Researcher: The target is a bacterial CENP-V/GFA domain-containing protein, and its site is a largely nonpolar surface of strands and loops, including a proline-rich tail.

Target sequence: MPVPFTGGCACGAIRYEGSTAPVAVLNCYCRECQRSSGTGLTTVAVVPTDSLRVLRGTPRQYASIADSGSEVRREFCSECGTPLFARGGIPSFVAIKAGSLDDPSWCVPMLDIWTQSAQPWSTLNPALPKFPKNIPAPPR

Starting minibinder: SLKEQFKIAKKYIKRLAASDDEEDHAWAMVFIYSLFQMMKFEGVKSDEIIREMKKIAEEYRKKYGDPEEFKFVYKALQ

Co-folded model of the target and the binder:
């Protein structure tokens, strides 16, 4: 795992750097992650917001209400469409789309969320812990 | 070093767990699990980091109980 790590969009208009190790790497199978990635899931590295620096360009933002009920702001390159970040799901953290990393090979998922929404043709690693929905506040 | 980077990541998780919001601490439980697995994957060992993650998990149990969906966290940390 390189730290700092770098990434950007396909066309080079947006470049970024992460200055710390991610706090988590996970797969999300929710419908919004499927739509925003154009495939069956999104793999993300979750980093502190203050550890992410955009070095070039300005991502365009699309805001929506996620299945969890939280407002999520998804960021992408307006020139080439590359999905880059999602903000607002967890206070003070940002989800970096693993496919936008310069070297995604270290971005190994450690758990799965929203598995109840996974498509029947998706291949899930049975060894990973799974949450059918978002990470809920546990019952008392 | 990569160990120092995991120590920095753990500090952010601890800050999140210090919130009086149960959902924030629940995310911290998931984050300590993922961080522990990333440390194992990278071959990084640190008794200090593991000890701190165990504290975060024990504080969760004390404040909010011991839900079934987080049993895998306690199993991983032993």
């Amino acid at each position: 795992m390189p730290v700092p790590f770098t990434g950007g969009c396909a066309c080079g208009a947006i470049r970024y750097e992460g200055s710390t190790a991610p706090v988590a790497v996970l797969n999300c199978y929710c419908r919004e992650c499927q739509r925003s990635s154009g495939t069956g899931l999104t793999t993300v590295a979750v980093v502190p917001t203050d550890s992410l620096r955009v070095l070039r360009g300005t991502p365009r933002q699309y805001a929506s209400i996620a299945d969890s009920g939280s407002e999520v702001r998804r960021e992408f390159c307006s020139e080439c469409g590359t999905p880059l970040f999602a903000r607002g799901g967890i206070p003070s953290f940002v989800a970096i789309k693993a496919g936008s990393l310069d070297d995604p090979s270290w971005c190994v998922p450690m758990l799965d969320i929203w598995t109840q929404s996974a498509q029947p043709w998706s291949t899930l690693n049975p060894a990973l812990p799974k949450f059918p929905k978002n990470i809920p506040a546990p019952p008392r | 070093s990569l160990k120092e980077q995991f120590k920095i990541a753990k500090k952010y998780i601890k800050r999140l767990a210090a919130s009086d919001d149960e959902e924030d601490h629940a995310w911290a439980m998931v984050f300590i699990y993922s961080l522990f697995q990333m440390m194992k994957f990278e071959g990084v060992k640190s008794d200090e980091i593991i000890r701190e993650m165990k504290k975060i998990a024990e504080e969760y149990r004390k404040k909010y109980g011991d839900p079934e969906e987080f049993k895998f966290v306690y199993k991983a940390l032993q």

Modeller: All structures and binding outcomes here are computed, not measured.

Researcher: If the P67->E/E69->L variant were made, would it lose grip on the target?

Modeller: No, its predicted grip stays about the same, so the start remains the running best. Binder loop position 67 shifts from target P138 to P139. L69 settles against target F131, but three other binder residues leave that ring, possibly cancelling any gain.

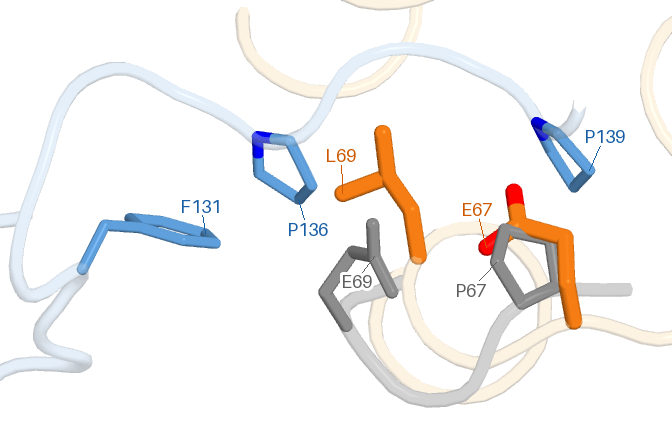
P67->E/E69->L near target F131, P136 and P139, with the old binder overlaid on the new pose (old side chains gray, new orange, target blue). Only one of the repeated predictions is pictured each time, with dashes for its possible hydrogen bonds; the text goes by what most predictions agree on, which may be fewer bonds.

Researcher: Does F6->L/Y60->L enhance binding?

Modeller: No, it reduces predicted binding and is dropped. In the binder's first helix, the smaller L6 keeps target A21 but loses M1. Position 60 gives up a faint touch on target P138. Either lost ring could matter.

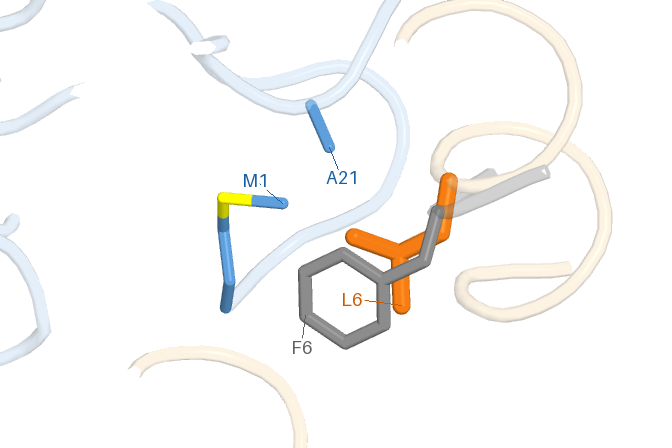
F6->L beside target M1 and A21.

Researcher: Is F31->M/F41->H worth pursuing?

Modeller: Yes, it is predicted to bind better and becomes the running best. In the second helix, M31 keeps target V23, I90 and F93 while releasing A24 and V46. H41 only grazes target V108, where phenylalanine packed. Binder W27 gains target L26, and binder A26 and Y64 gain P138. Flexible methionine may let the helix seat better, though neither replacement is tested alone.

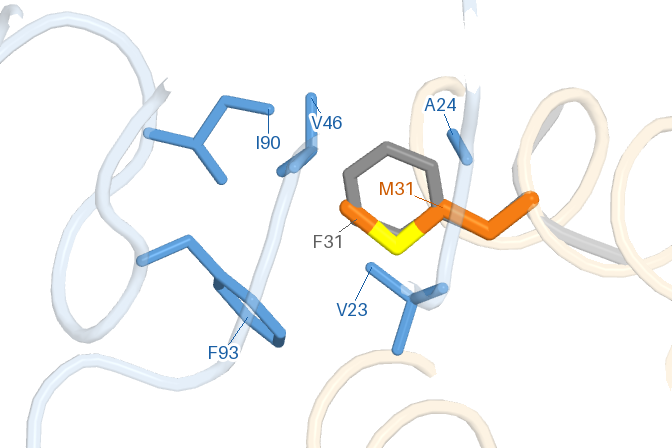
F31->M among target V23, A24, V46, I90 and F93.

Researcher: Claim: Q37->W/Y64->V is a better binder than the running best. Agree or disagree?

Modeller: Disagree; its predicted binding is far worse, and it is discarded. W37 adds target V108 to its M110 contact, but V64, in the third helix, largely loses target P138 and P139. Aromatic rings stack well on proline, so that loss may be costly.

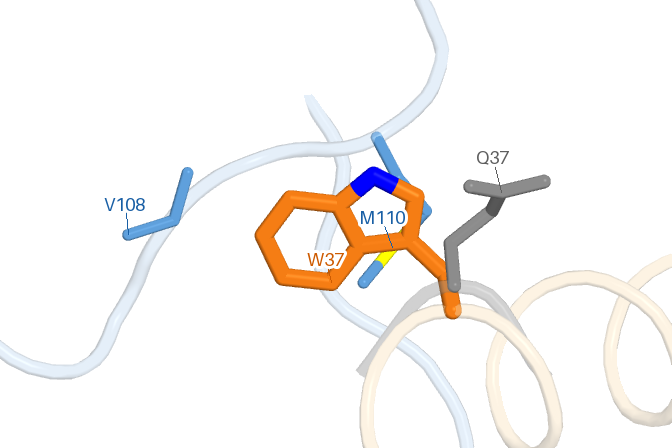
Q37->W beside target V108 and M110.

Researcher: Would W27->I/E42->L loosen the grip?

Modeller: No, the modelled grip is about unchanged, and the running best stands. I27 keeps target I90 but loses L26 and I135, while L42 cannot make glutamate's hydrogen bond to the target M1 backbone. New first-helix contacts with target V3, S19 and T20 may compensate.

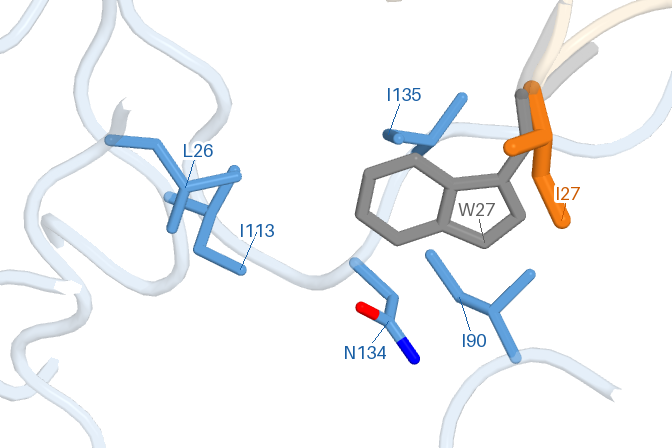
W27->I near target L26, I90 and I135.

Researcher: Does E42->A/F72->Y improve binding?

Modeller: No, predicted binding falls sharply, so it is dropped. A42 leaves target M1, while Y72, in the fourth helix, keeps P129 and F131. The previous variant tolerated losing that hydrogen bond, so alanine's small size or tyrosine's hydroxyl on a nonpolar patch are likelier causes.

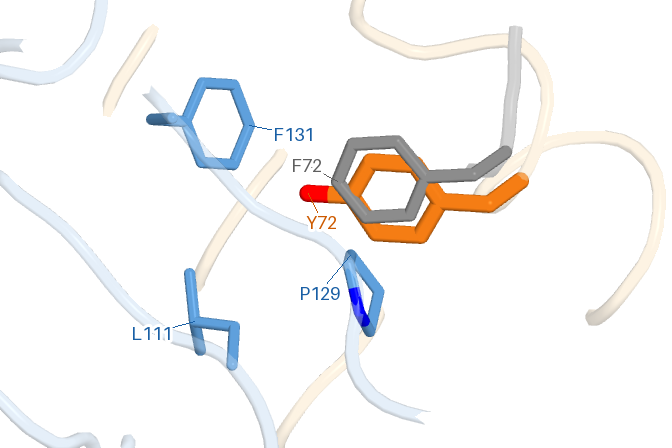
F72->Y near target L111, P129 and F131.

Researcher: Is L16->F/Y60->E worth pursuing?

Modeller: No, it is expected to bind far worse. F16 still meets target F93, but E60 abandons P138, and binder Y12 loses its hydrogen bond to target D50. A new salt bridge from binder E22 to target R140 does not rescue it. Both variants replacing Y60 fare poorly, suggesting its ring is useful.

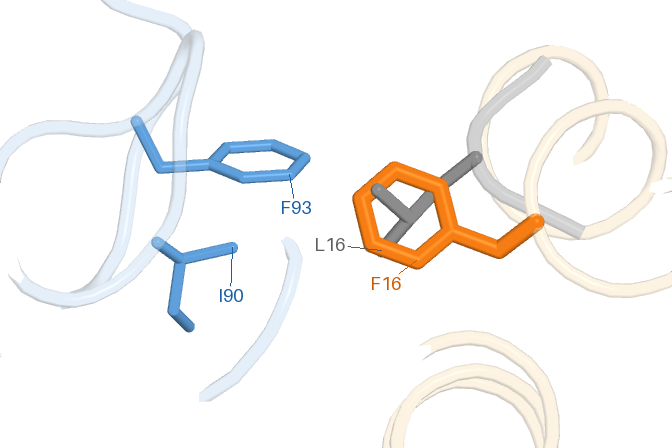
L16->F beside target I90 and F93.

Researcher: Claim: Q37->F/E42->A beats the running best. Agree?

Modeller: Disagree; the prediction is far worse, so it is set aside. F37 contacts target M110 as glutamine does, while both A42 and binder L2 lose target M1. An aromatic at 37 and alanine at 42 now each appear in two large losses, without being isolated.

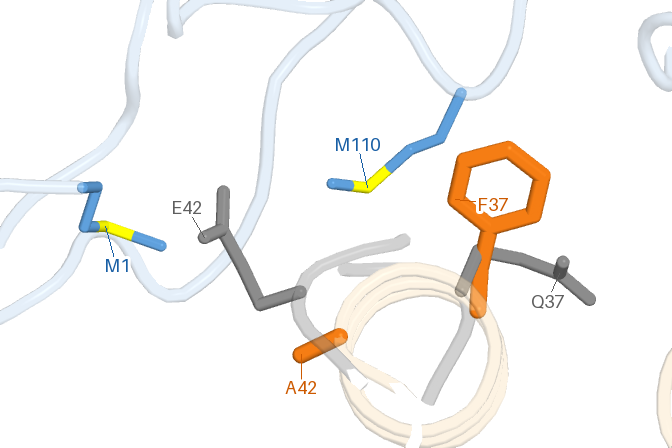
Q37->F/E42->A with target M1 and M110.

Researcher: If Q5->A/E22->P were made, would it lose grip?

Modeller: No, its predicted grip tightens, making it the running best. A5 keeps target V3, adds T20 and forms a backbone hydrogen bond with A21, perhaps because a small side chain allows a closer approach. Binder P22 keeps target P138 and adds R140, which also forms a salt bridge with binder D21. Proline may steady the start of the second helix, but the credit cannot be divided.

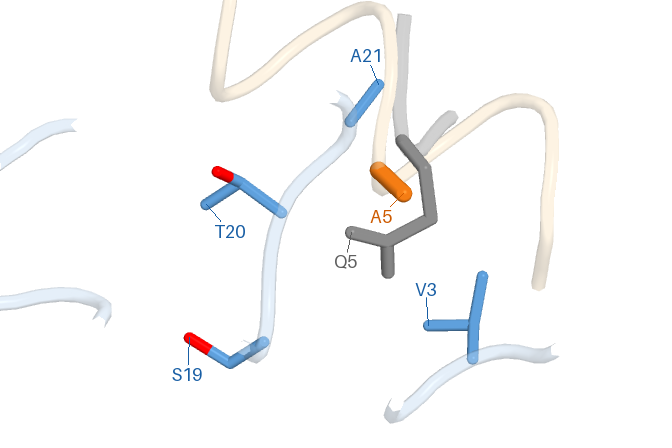
Q5->A near target V3, S19, T20 and A21.

Researcher: Does I8->Q/V30->M enhance binding?

Modeller: No, it greatly reduces predicted binding and is dropped. Q8 still touches target T20, but the nearby backbone bond to A21 disappears. V30 nestles among target L111, F131 and I135, whereas M30 retains only I135, suggesting that compact valine fits better.

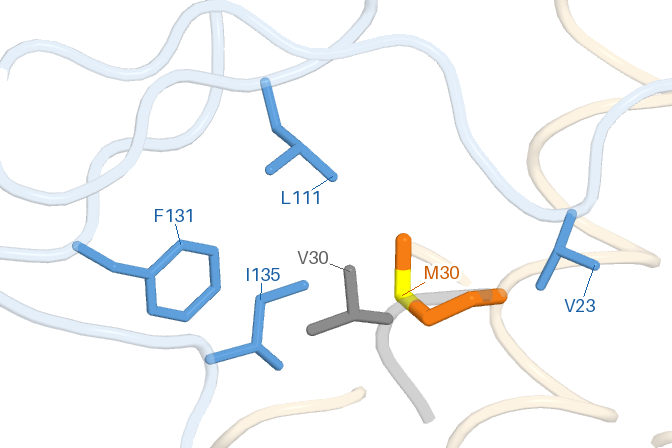
V30->M near target V23, L111, F131 and I135.

Researcher: Is P22->D/F72->I worth pursuing?

Modeller: No, its computed binding is far worse. Binder D22 loses target R140 despite their opposite charges and only brushes P138. I72 keeps target F131 but loses P129. The distant binder A5 also sheds its backbone bond, so the pose may shift as a whole.

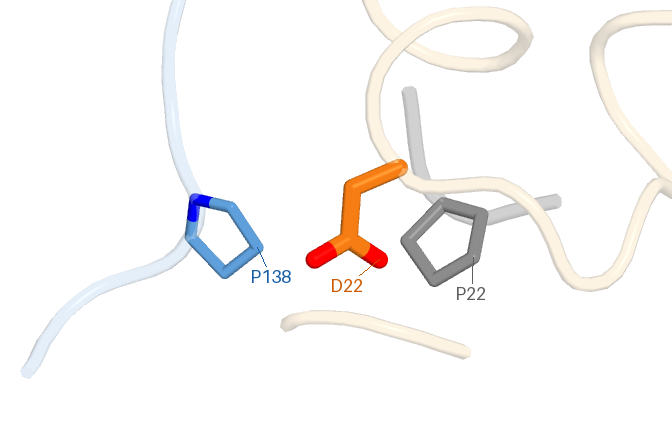
P22->D beside target P138, with the old binder overlaid on the new pose.

Researcher: Claim: Y12->V/M38->Y is the better binder. Agree?

Modeller: Disagree; it is predicted to bind worse and is not kept. Y38 spreads beyond methionine's contacts onto target M1, W106, V108 and M110, hydrogen bonding to the W106 backbone. V12, however, has no hydroxyl for target D50. That loss, or crowding at 38, may outweigh the extra packing.

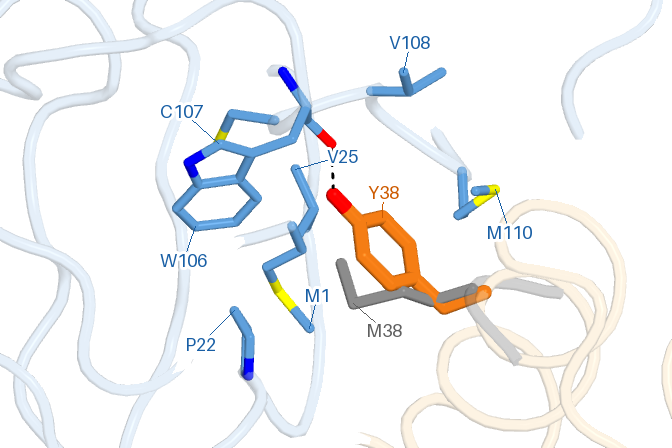
M38->Y among target M1, V25, W106, V108 and M110.

Researcher: Would M38->Q/I56->V lose grip?

Modeller: No, its expected grip is about the same, leaving the running best in place. Q38 trades packing on target P22 for a hydrogen bond to its backbone, keeps V25 and adds M110. Binder position 56 has no steady target contact either way.

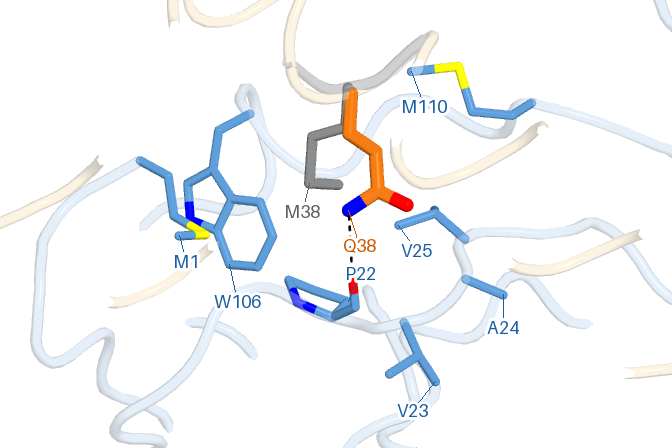
M38->Q near target P22, V25 and M110.

Researcher: Does D21->N/M38->Q enhance binding?

Modeller: No, predicted binding is essentially unaltered, so it is not adopted. Neutral N21 loses the salt bridge to target R140, and Q38 here rests only on M110. That loop salt bridge appears to contribute little.

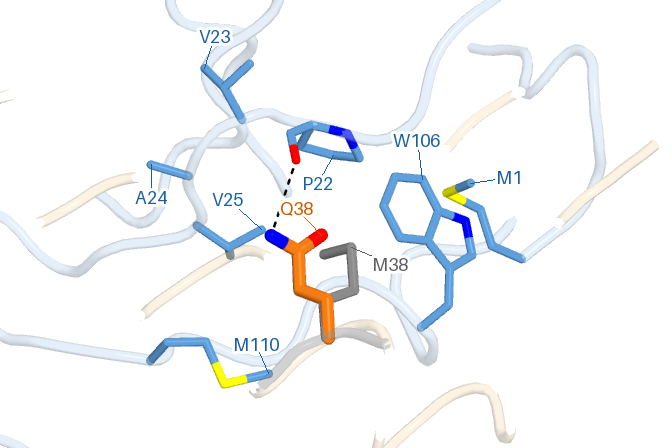
M38->Q near target P22, V25 and M110.

Researcher: Is S34->A/Y64->R worth pursuing?

Modeller: No, it is predicted to bind worse. A34 keeps target A24 but loses M110 and, lacking a hydroxyl, the hydrogen bond to the V25 backbone. R64 still reaches target P138, though without a ring. Either change could be responsible.

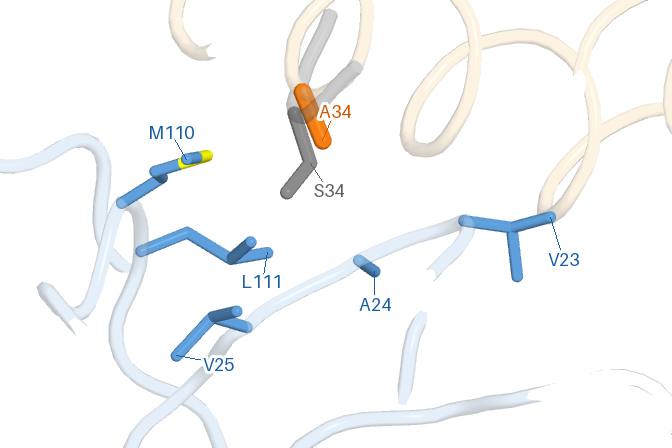
S34->A near target A24, V25 and M110.

Researcher: Claim: L16->Q/D21->S outdoes the running best. Agree?

Modeller: Disagree; the prediction is about equal, so it is not carried forward. Q16 only skims target F93, where leucine packs, and S21 gives up target R140. Neither contact looks essential.

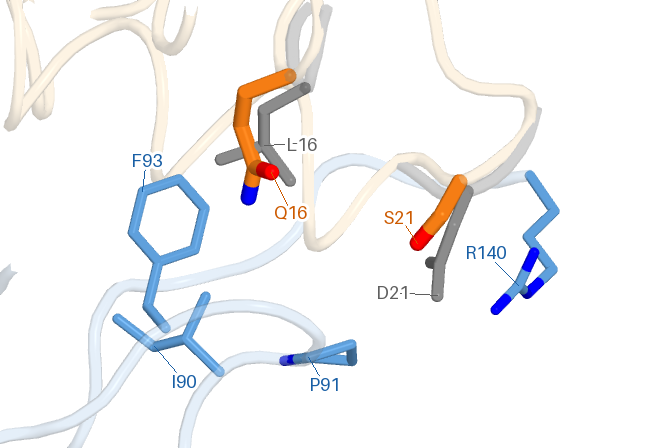
L16->Q/D21->S near target I90, P91, F93 and R140.

Researcher: Which design is best overall?

Modeller: The one carrying Q5->A/E22->P/F31->M/F41->H, which is predicted to bind better than the start, with a confidently modelled interface.

Its sequence: SLKEAFKIAKKYIKRLAASDDPEDHAWAMVMIYSLFQMMKHEGVKSDEIIREMKKIAEEYRKKYGDPEEFKFVYKALQ

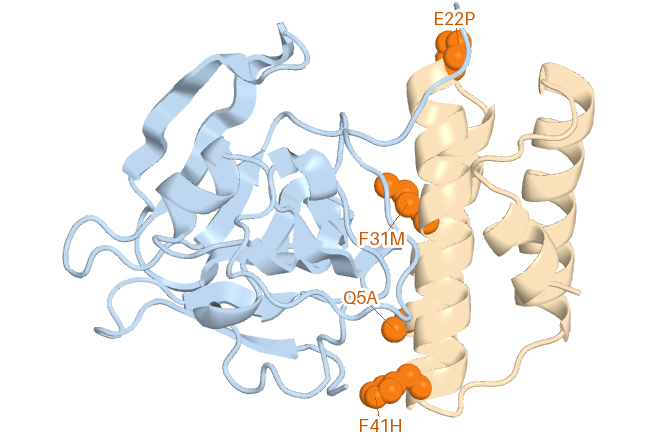
The final complex, with the target pale blue, the binder pale orange and the changed side chains as orange spheres.

Researcher: What does this target want from a binder?

Modeller: The predictions favor closely fitted nonpolar packing with a few hydrogen bonds, though paired replacements make each preference an inference. In the first helix, they favor small A5 near target T20 and A21, aromatic F6 beside it, and Y12 reaching target D50. In the second, they favor P22 against the target's tail, compact V30 among target L111, F131 and I135, and flexible M31, which arrives with H41, against target V23, I90 and F93. Binder S34 offers a hydroxyl to the target V25 backbone. Further along, the binder's Y60 and Y64 rings suit target P138, and its F72 suits target P129 and F131.

Binder positions 16 and 38 tolerate glutamine, and 21 needs no charge. The predictions argue against aromatics at 37, alanine at 42 and replacing the rings that face the tail. Extra contacts from a bulkier side chain do not by themselves mean better predicted binding.